Student: The target is a bacterial cysteine methyltransferase: MKEPNERYRNFFHDVYEVVRLIPPGRVSTYGAIAGYLGSRQGARTVGWAMQAAHALSGPEYVPCHRVINRLGVLTGKQFFGSPTAMQEALEAEGVPIIDDQVQDFAQRFWDPSTELQA

The starting nanobody, numbered sequentially along its chain, is: QVQLVESGGGSVQAGGSLRLSCAASGVVSSIDMMGWFRQAPGKQREFVAAINLGYGTTYYADSVKGRFTITRDNAKNTMYLQMDSLKPEDTAVYYCNADVLTSTDPMIFYWGQGTQVTVSS

Predicted structure:
């Protein structure tokens, strides 16, 4: 018998879909993604979804390096394979990082609430 | 400022069950979510399950949904992972982790030492 709640996309999968749409060279925040999706649990649950997403690869790949905190800080770097891996991935896309913080954050910010309109 | 201690790991035959516990101590009122990750030799650490301690909302990796159940006992500051219908693929070190609130960074995670689960065919 199918579970009735299996018909709903779970919140982690919704987060993955939004994050996959962040363009290279742009970044978004845990809070902006949570706000777009209407999460009652807020930015922290998006952070847990990013932890879960690191094991996904191939067609399920999620560019977790493009999600940072509201101050532009790479607080998720602990979930990458080395202390510098998140910074290196962003720098490869032309996003400059100094002291674990995205430079020119306002220019690079991608807000799904505005970017994902029709 | 938060310490996490896992227990309940061990060896079991395929189809069996185990119950993992994660006891939290220290500044436990600051914990928002707790969960489990696992890592098999030569593989990346992967998400298993999480629970929001306030709302009770649960999240599961697709590979364990329907077989594993995460629960909490807030009075004991303990989270449990009931693992049923175990498969050899579930063999891994299981790590408890917790997310805590701070005034400056909402994404501070604490990890336990890990507990071994071995499922033989």
């Amino acid at each position: 018998m199918k579970e009735p709640n299996e018909r709903y996309r779970n919140f982690f999968h919704d987060v993955y879909e939004v994050v996959r749409l962040i363009p290279p060279g742009r970044v978004s925040t845990y809070g902006a993604i949570a706000g777009y999706l209407g999460s009652r649990q807020g930015a922290r649950t998006v952070g847990w979804a990013m932890q879960a997403a690191h094991a996904l690869s191939g067609p399920e790949y999620v560019p977790c390096h493009r999600v940072i905190n509201r101050l532009g800080v790479l607080t998720g770097k602990q979930f990458f394979g080395s202390p510098t891996a998140m910074q290196e991935a962003l720098e490869a896309e032309g996003v400059p990082i100094i002291d674990d913080q995205v430079q020119d954050f306002a220019q690079r910010f991608w807000d799904p609430s505005t970017e994902l309109q029709a | 400022q938060v310490q996490l201690v896992e227990s309940g790991g061990g060896s079991v035959q395929a189809g069996g069950s185990l119950r993992l516990s994660c006891a939290a101590s220290g500044v436990v009122s600051s914990i928002d979510m707790m969960g489990w990750f696992r890592q098999a030799p030569g593989k990346q650490r992967e998400f298993v399950a999480a629970i929001n301690l306030g709302y009770g909302t649960t999240y599961y990796a697709d590979s364990v949904k329907g077989r594993f159940t995460i629960t909490r006992d807030n009075a004991k500051n303990t989270m449990y992972l009931q693992m049923d219908s175990l498969k050899p693929e579930d063999t891994a070190v299981y790590y408890c982790n917790a997310d805590v609130l701070t005034s400056t960074d909402p994404m501070i995670f604490y990890w336990g030492q890990g507990t071994q689960v071995t499922v033989s065919s």

Tutor: Every effect reported here rests on a model's assessment of a predicted interface, so structures and outcomes alike are computed, not measured.

Student: The first step edits the binder with G35→K and P106→Y. G35 grazes target W48, while P106 rests on target R44 and makes a backbone hydrogen bond to it. What happens?

Tutor: Predicted binding is much weaker, and no reliable pose emerges. Either larger side chain might crowd the interface.

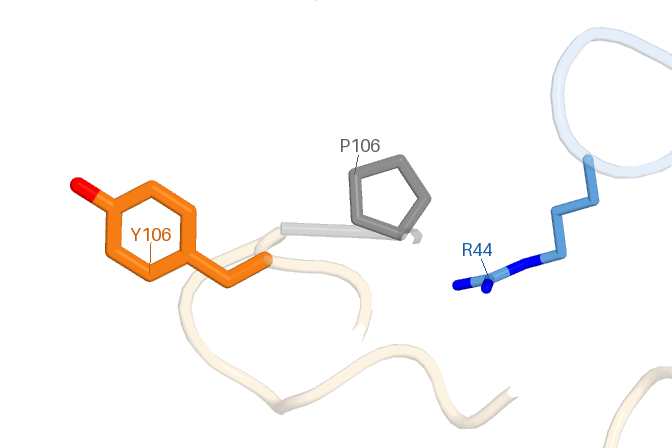
P106→Y on the earlier pose beside target R44, with the old side chain gray, the new one orange and the target blue. Here and below, any dashes link polar atoms that lie close in one sampled model; the text follows the consensus of the predictions, so the two can differ.

Student: Back at the start, what about M33→Y, D99→E, D105→Q and M107→E? M33 and D99 contact target W48, and D99 forms a salt bridge with target R44. D105 touches target T75, and M107 meets target Y30, R44 and G47.

Tutor: The predicted effect is strongly negative. There is no dependable pose, though glutamate's extra carbon could misplace the charge that pairs with target R44.

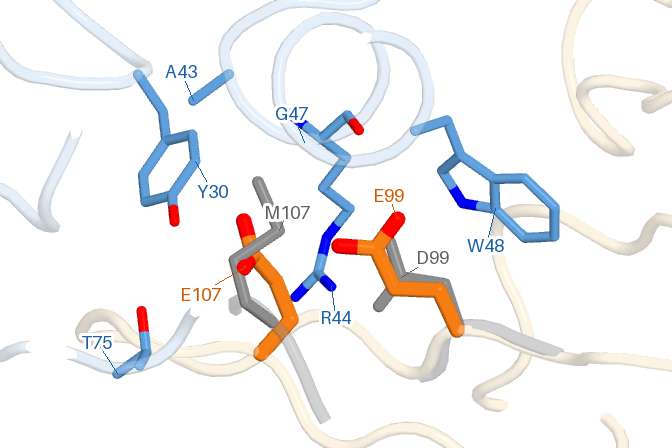
M107→E and D99→E on the earlier pose, near target Y30, R44 and W48.

Student: Next come D32→Q, Y59→H, A98→W and V100→E. D32 and the V100 backbone contact target R44, Y59 lies against target F12 and T45, and A98 skims target W48.

Tutor: Predicted binding is about the same, so the baseline stays. H59 keeps target F12 but loses T45, and new contacts elsewhere may compensate. E100 retains the backbone hydrogen bond, which needs no particular side chain.

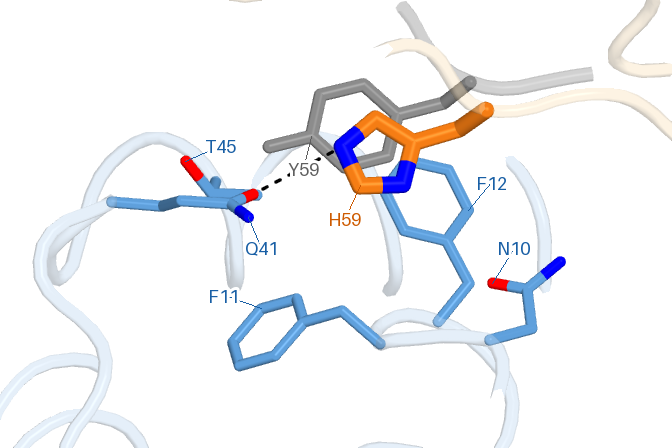
Y59→H near target F11, F12 and T45.

Student: And T57→Y with M107→Q? T57 in CDR2 hydrogen-bonds to target Q41, and M107 in CDR3 sits against target Y30, R44 and G47.

Tutor: The modelled interaction gets stronger, and this becomes the baseline. Y57 only brushes target R40 and Q41, but Q107 hydrogen-bonds to the backbone of target R44. Its amide offers a donor that methionine lacks, a plausible benefit, although neither edit is tested alone.

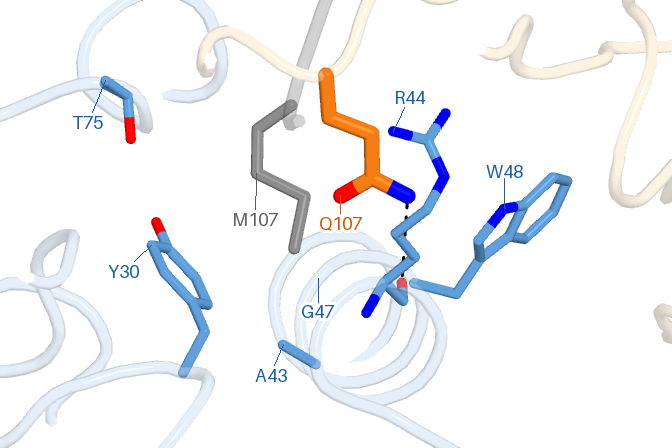
M107→Q among target Y30, R44 and G47.

Student: What of M34→N, D105→Y and F109→V? M34 grazes target W48, and D105 the target loop from N69 to L71. F109 nestles against target W48, Q51 and F79.

Tutor: Predicted binding is weaker. The pose shifts, and Y105 meets target N69, but V109 has no lasting contact. Valine is probably too short to replace the ring between the target's aromatic residues.

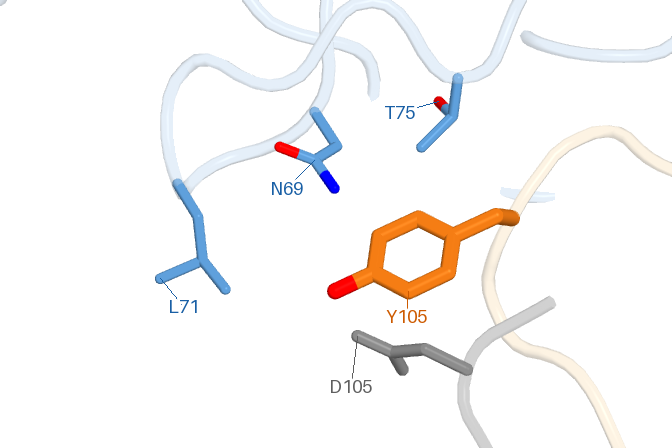
D105→Y near target N69, L71 and T75, with the old binder laid onto the new pose.

Student: The next step has G35→P, Y57→D, L101→F and F109→E. G35 and F109 border target W48, Y57 brushes target R40 and Q41, and L101 leans on target R44.

Tutor: This is predicted to destabilize the complex greatly, leaving no trustworthy pose. A charge replacing the F109 ring could be costly, as could proline's constraint on the backbone.

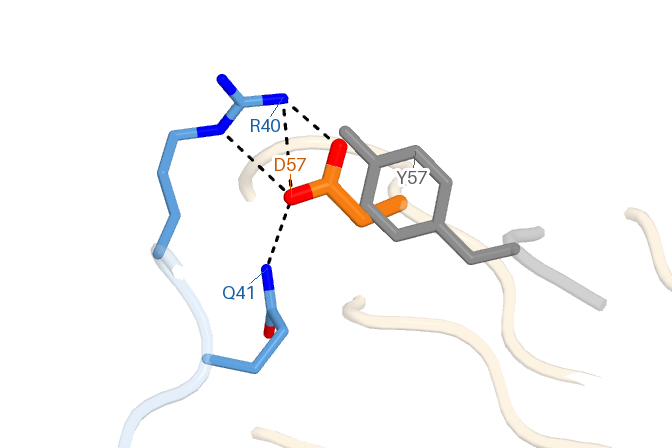
Y57→D beside target R40 and Q41.

Student: How about D32→E, A50→R, Y59→F and D105→N? In this baseline D32 forms a salt bridge with target R44. A50 touches target W48, Y59 meets target F12 and T45, and D105 skims the loop around target R70.

Tutor: The modelled interaction gets much weaker, with no settled placement. I suspect arginine cannot fit where alanine meets the tryptophan, but the other edits may contribute.

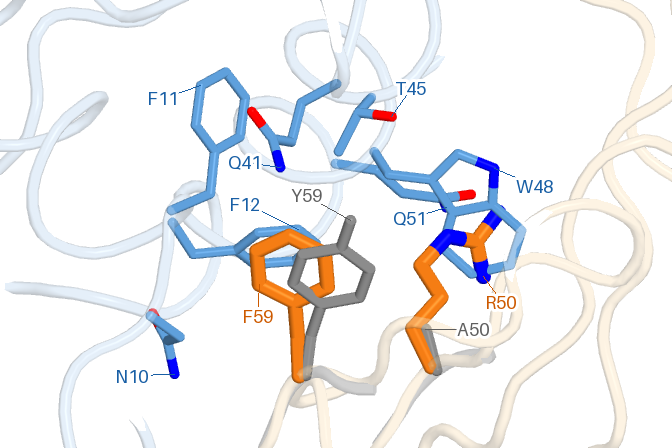
Y59→F and A50→R on the earlier pose, near target F12, T45 and W48.

Student: Then G35→S, N97→G and L101→F? G35 and N97 adjoin target W48, N97 also hydrogen-bonds to target Q51, and L101 contacts target R44.

Tutor: Predicted binding is far weaker, and the pose is uncertain. Added bulk at binder position 35 or 101 could be responsible, as could losing the N97 side chain.

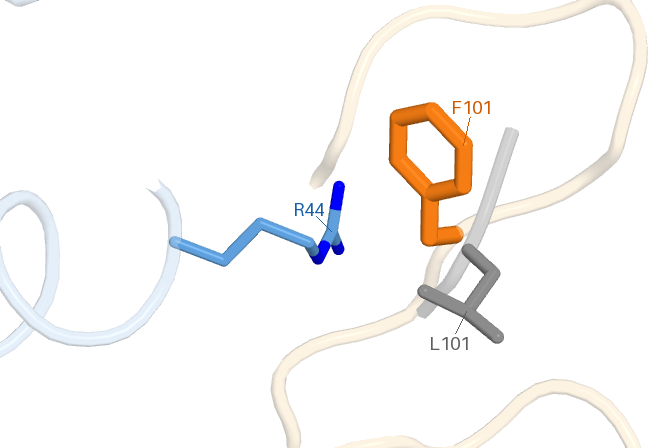
L101→F on the earlier pose beside target R44.

Student: Now V28→T, D32→G, Y57→I and L101→I. V28 has no regular partner, D32 pairs with target R44, L101 leans on that same arginine, and Y57 brushes target R40 and Q41.

Tutor: The predicted effect is positive, and all four edits enter the baseline. I101 stays against target R44, and binder M33 and D99 now press on it too, although the D32 salt bridge and V100 backbone bond disappear. T28 and I57 make little or no contact. Glycine may give the arginine room to settle, but that is not isolated.

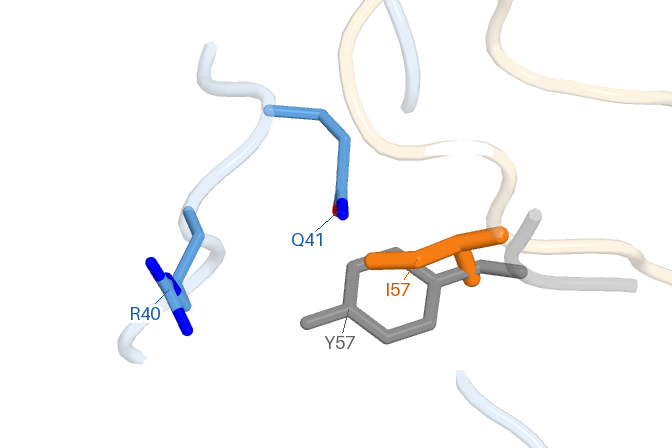
Y57→I beside target R40 and Q41.

Student: What follows from I57→S and F109→N? I57 grazes target Q41, while F109 still lies against target W48, Q51 and F79.

Tutor: The pair is predicted to destabilize the complex. S57 touches target Y8 and hydrogen-bonds to target Q41, but N109 makes only glancing contact, and binder N97 and Q107 lose their hydrogen bonds. Losing the ring probably outweighs the gains.

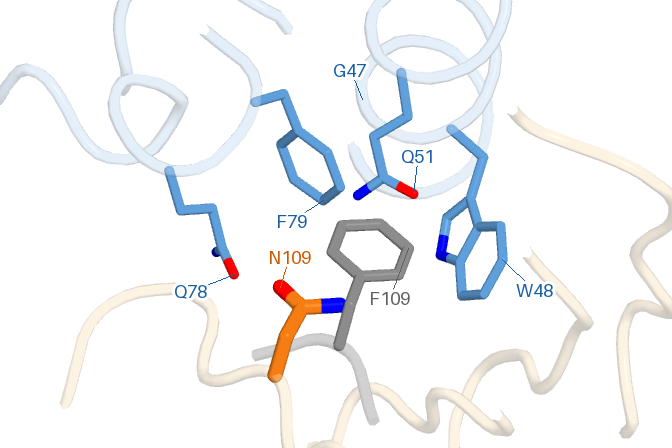
F109→N near target W48, Q51 and F79.

Student: And G32→L, G35→L and I101→V? The CDR1 glycines lightly touch target R44 and W48 respectively, and I101 rests on that arginine.

Tutor: Predicted binding is much weaker, without a reliable pose. Leucine may overfill the space at either glycine.

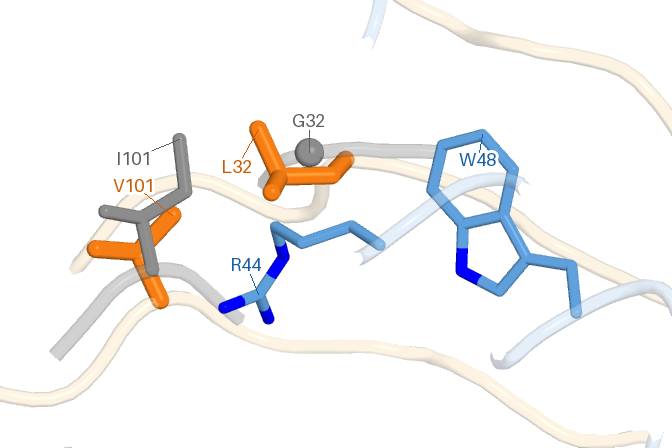
G32→L and I101→V near target R44 and W48.

Student: Next are G32→A, I57→F, I101→L and F109→L. G32 and I101 adjoin target R44, I57 skims target Q41, and F109 meets target W48, Q51 and F79.

Tutor: The modelled interaction gets weaker. In a shifted pose, F57 rests on target Q41, but L109 has no consistent partner, and binder N97 and Q107 again lose hydrogen bonds. Hydrophobicity alone seems insufficient at 109, where the flat ring may matter.

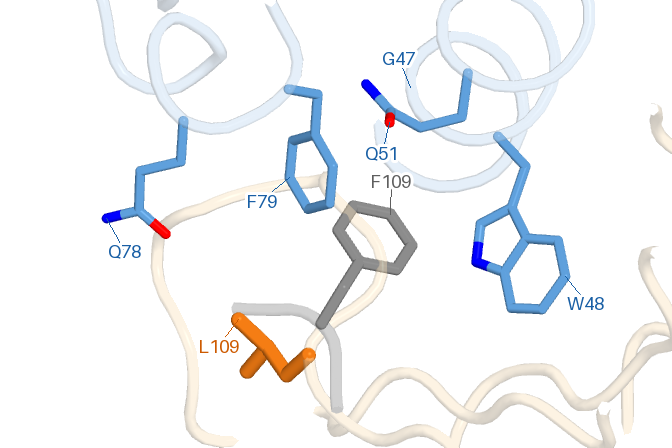
F109→L near target W48, Q51 and F79.

Student: What about G32→R, M33→T, I57→Q and I101→Y? M33 spans target R44, T45 and W48, G32 and I101 border that arginine, and I57 grazes target Q41.

Tutor: The predicted effect is strongly negative, and no clear pose forms. Binder R32 might repel target R44, and threonine lacks methionine's reach.

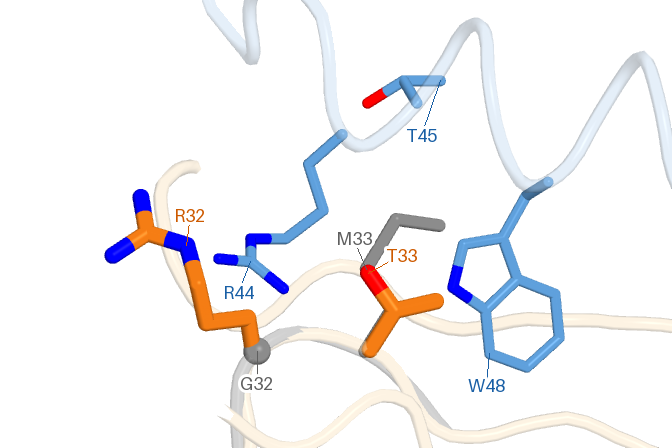
M33→T and G32→R on the earlier pose, near target R44, T45 and W48.

Student: Then Y55→D, P106→V and I108→V? Here Y55 touches target Q41, P106 touches target T75, and I108 has no lasting contact.

Tutor: These are predicted to stabilize the complex, and all join the baseline. D55 has no regular partner, V106 keeps target T75, and V108 just reaches target Q78. Those contacts do not explain the gain.

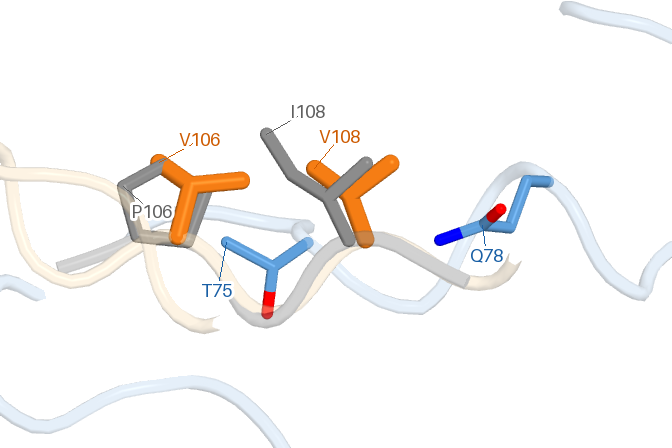
P106→V and I108→V beside target T75 and Q78.

Student: How do G35→A and D99→E fare? G35 grazes target W48, while D99 hydrogen-bonds to it and forms the salt bridge with target R44.

Tutor: Predicted binding is far weaker, with no dependable pose. Each edit adds just one carbon, suggesting a tight fit around target W48, though either could be the cause.

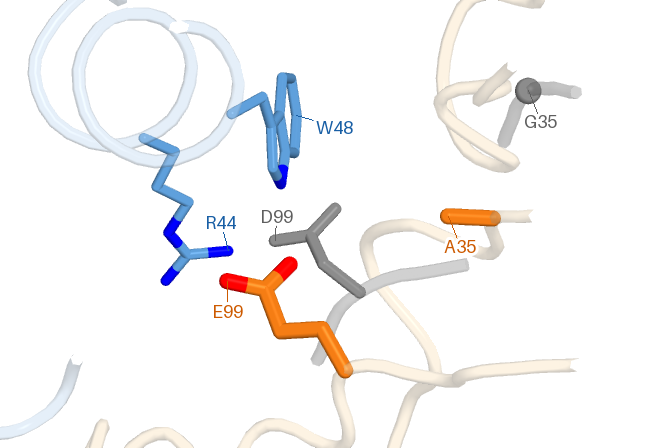
D99→E and G35→A near target R44 and W48.

Student: And T58→Y, Y59→V, D99→L and F109→W? T58 skims target N5, and Y59 covers target F11, F12 and T45. D99 holds target R44 and W48, and F109 meets target W48, Q51 and F79.

Tutor: The modelled interaction gets much weaker, and the placement is unresolved. Leucine can make neither of D99's polar bonds, which is one likely cost among several.

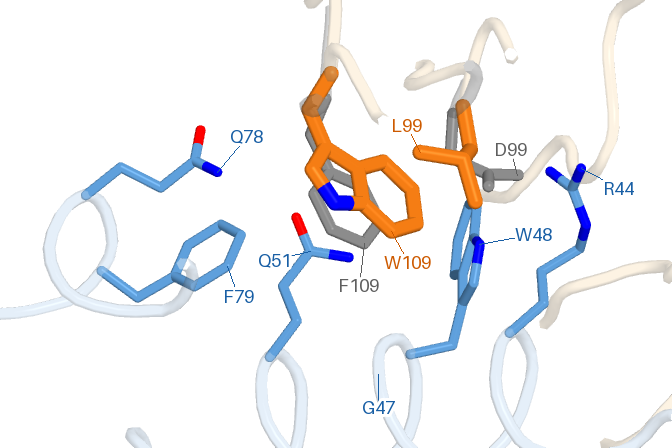
F109→W and D99→L on the earlier pose, near target R44, W48 and F79.

Student: What of M33→E, Y59→V and N97→I? M33 lies across target R44, T45 and W48, Y59 across target F11, F12 and T45, and N97 contacts target W48 and Q51.

Tutor: The predicted effect is strongly negative. E33 hydrogen-bonds to target W48 but loses its other partners, V59 touches only target Y8, and I97 lacks the bond to target Q51. One new hydrogen bond probably cannot repay those losses.

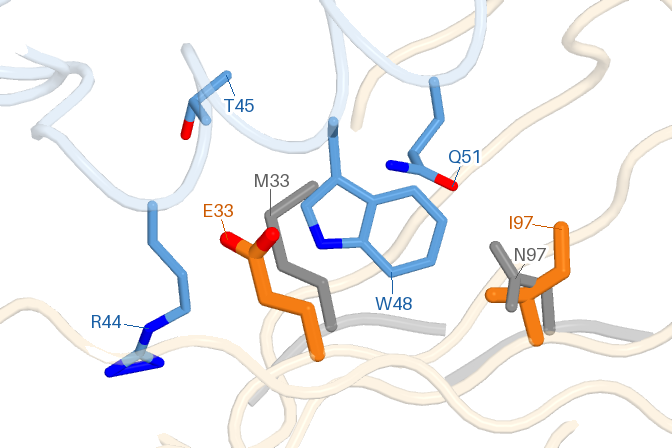
M33→E and N97→I near target R44, T45, W48 and Q51.

Student: Now M33→S, D105→G and Q107→E. M33 has those same partners, D105 forms a salt bridge with target R70, and Q107 hydrogen-bonds to target R44 and Q78.

Tutor: They are predicted to destabilize the complex severely, leaving no credible pose. Serine likely sacrifices packing, glycine cannot form the salt bridge, and glutamate lacks glutamine's side-chain donor.

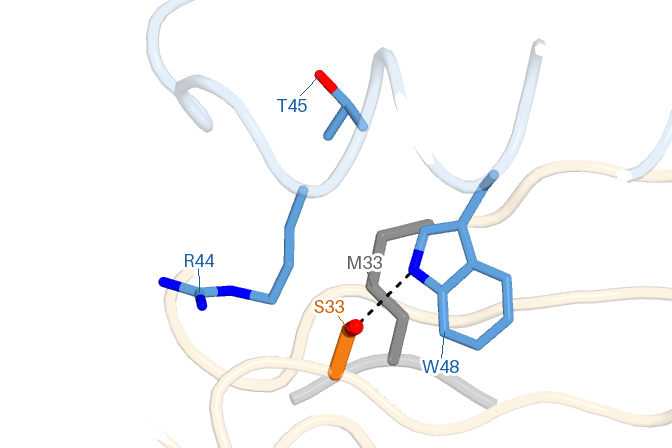
M33→S near target R44, T45 and W48.

Student: And N97→G with I101→V? N97 rests on target W48 and hydrogen-bonds to target Q51, and I101 leans on target R44.

Tutor: Predicted binding is essentially unchanged, so the baseline stays. Both smaller residues keep only faint contact, while binder Y59 gains a hydrogen bond to target Q41. This suggests that the earlier losses involving these edits owe more to their companions, which both times include a G35 replacement.

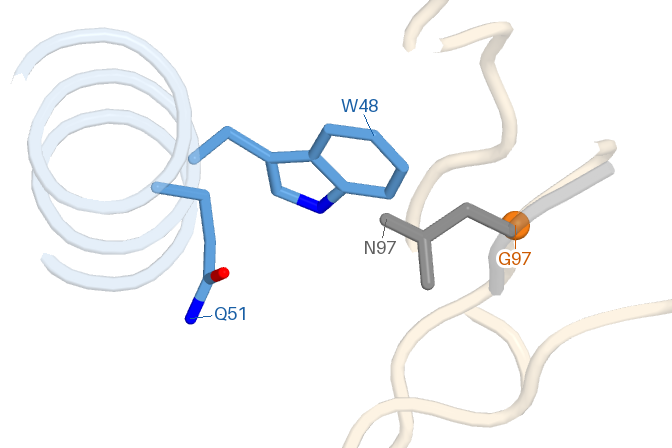
N97→G beside target W48 and Q51.

Student: Which design comes out best overall?

Tutor: The baseline carrying V28→T, D32→G, Y55→D, T57→I, L101→I, P106→V, M107→Q and I108→V. Its predicted binding is much stronger than at the start, and its interface is confidently modelled. Its sequence is: QVQLVESGGGSVQAGGSLRLSCAASGVTSSIGMMGWFRQAPGKQREFVAAINLGDGITYYADSVKGRFTITRDNAKNTMYLQMDSLKPEDTAVYYCNADVITSTDVQVFYWGQGTQVTVSS

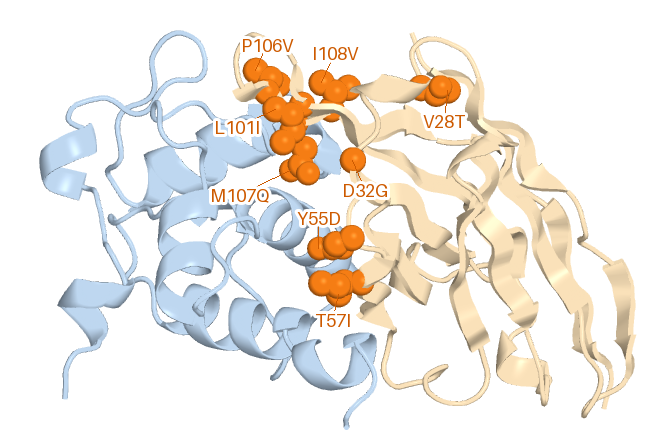
The whole final complex, with the target pale blue, the binder pale orange and side chains that differ from the start as orange spheres.

Student: So what does this target want from a binder?

Tutor: The predictions favor a close fit around target R44 and W48. On the binder, that means a short acid at 99 bonding to both, a flexible methionine at 33 lying across them, and phenylalanine at 109 reaching target W48, Q51 and F79. Binder aromatics F37, F47 and Y59 extend the packing, while Q107 and D105 supply polar links to the target's R44 backbone and R70.

They also favor small residues at binder positions 32, 35 and 50, whereas 57 and 97 appear more forgiving. Since edits always come in groups, these preferences are inferences. The changes they argue against most consistently are enlarging G35, replacing M33 or D99, and giving up the phenyl ring of F109.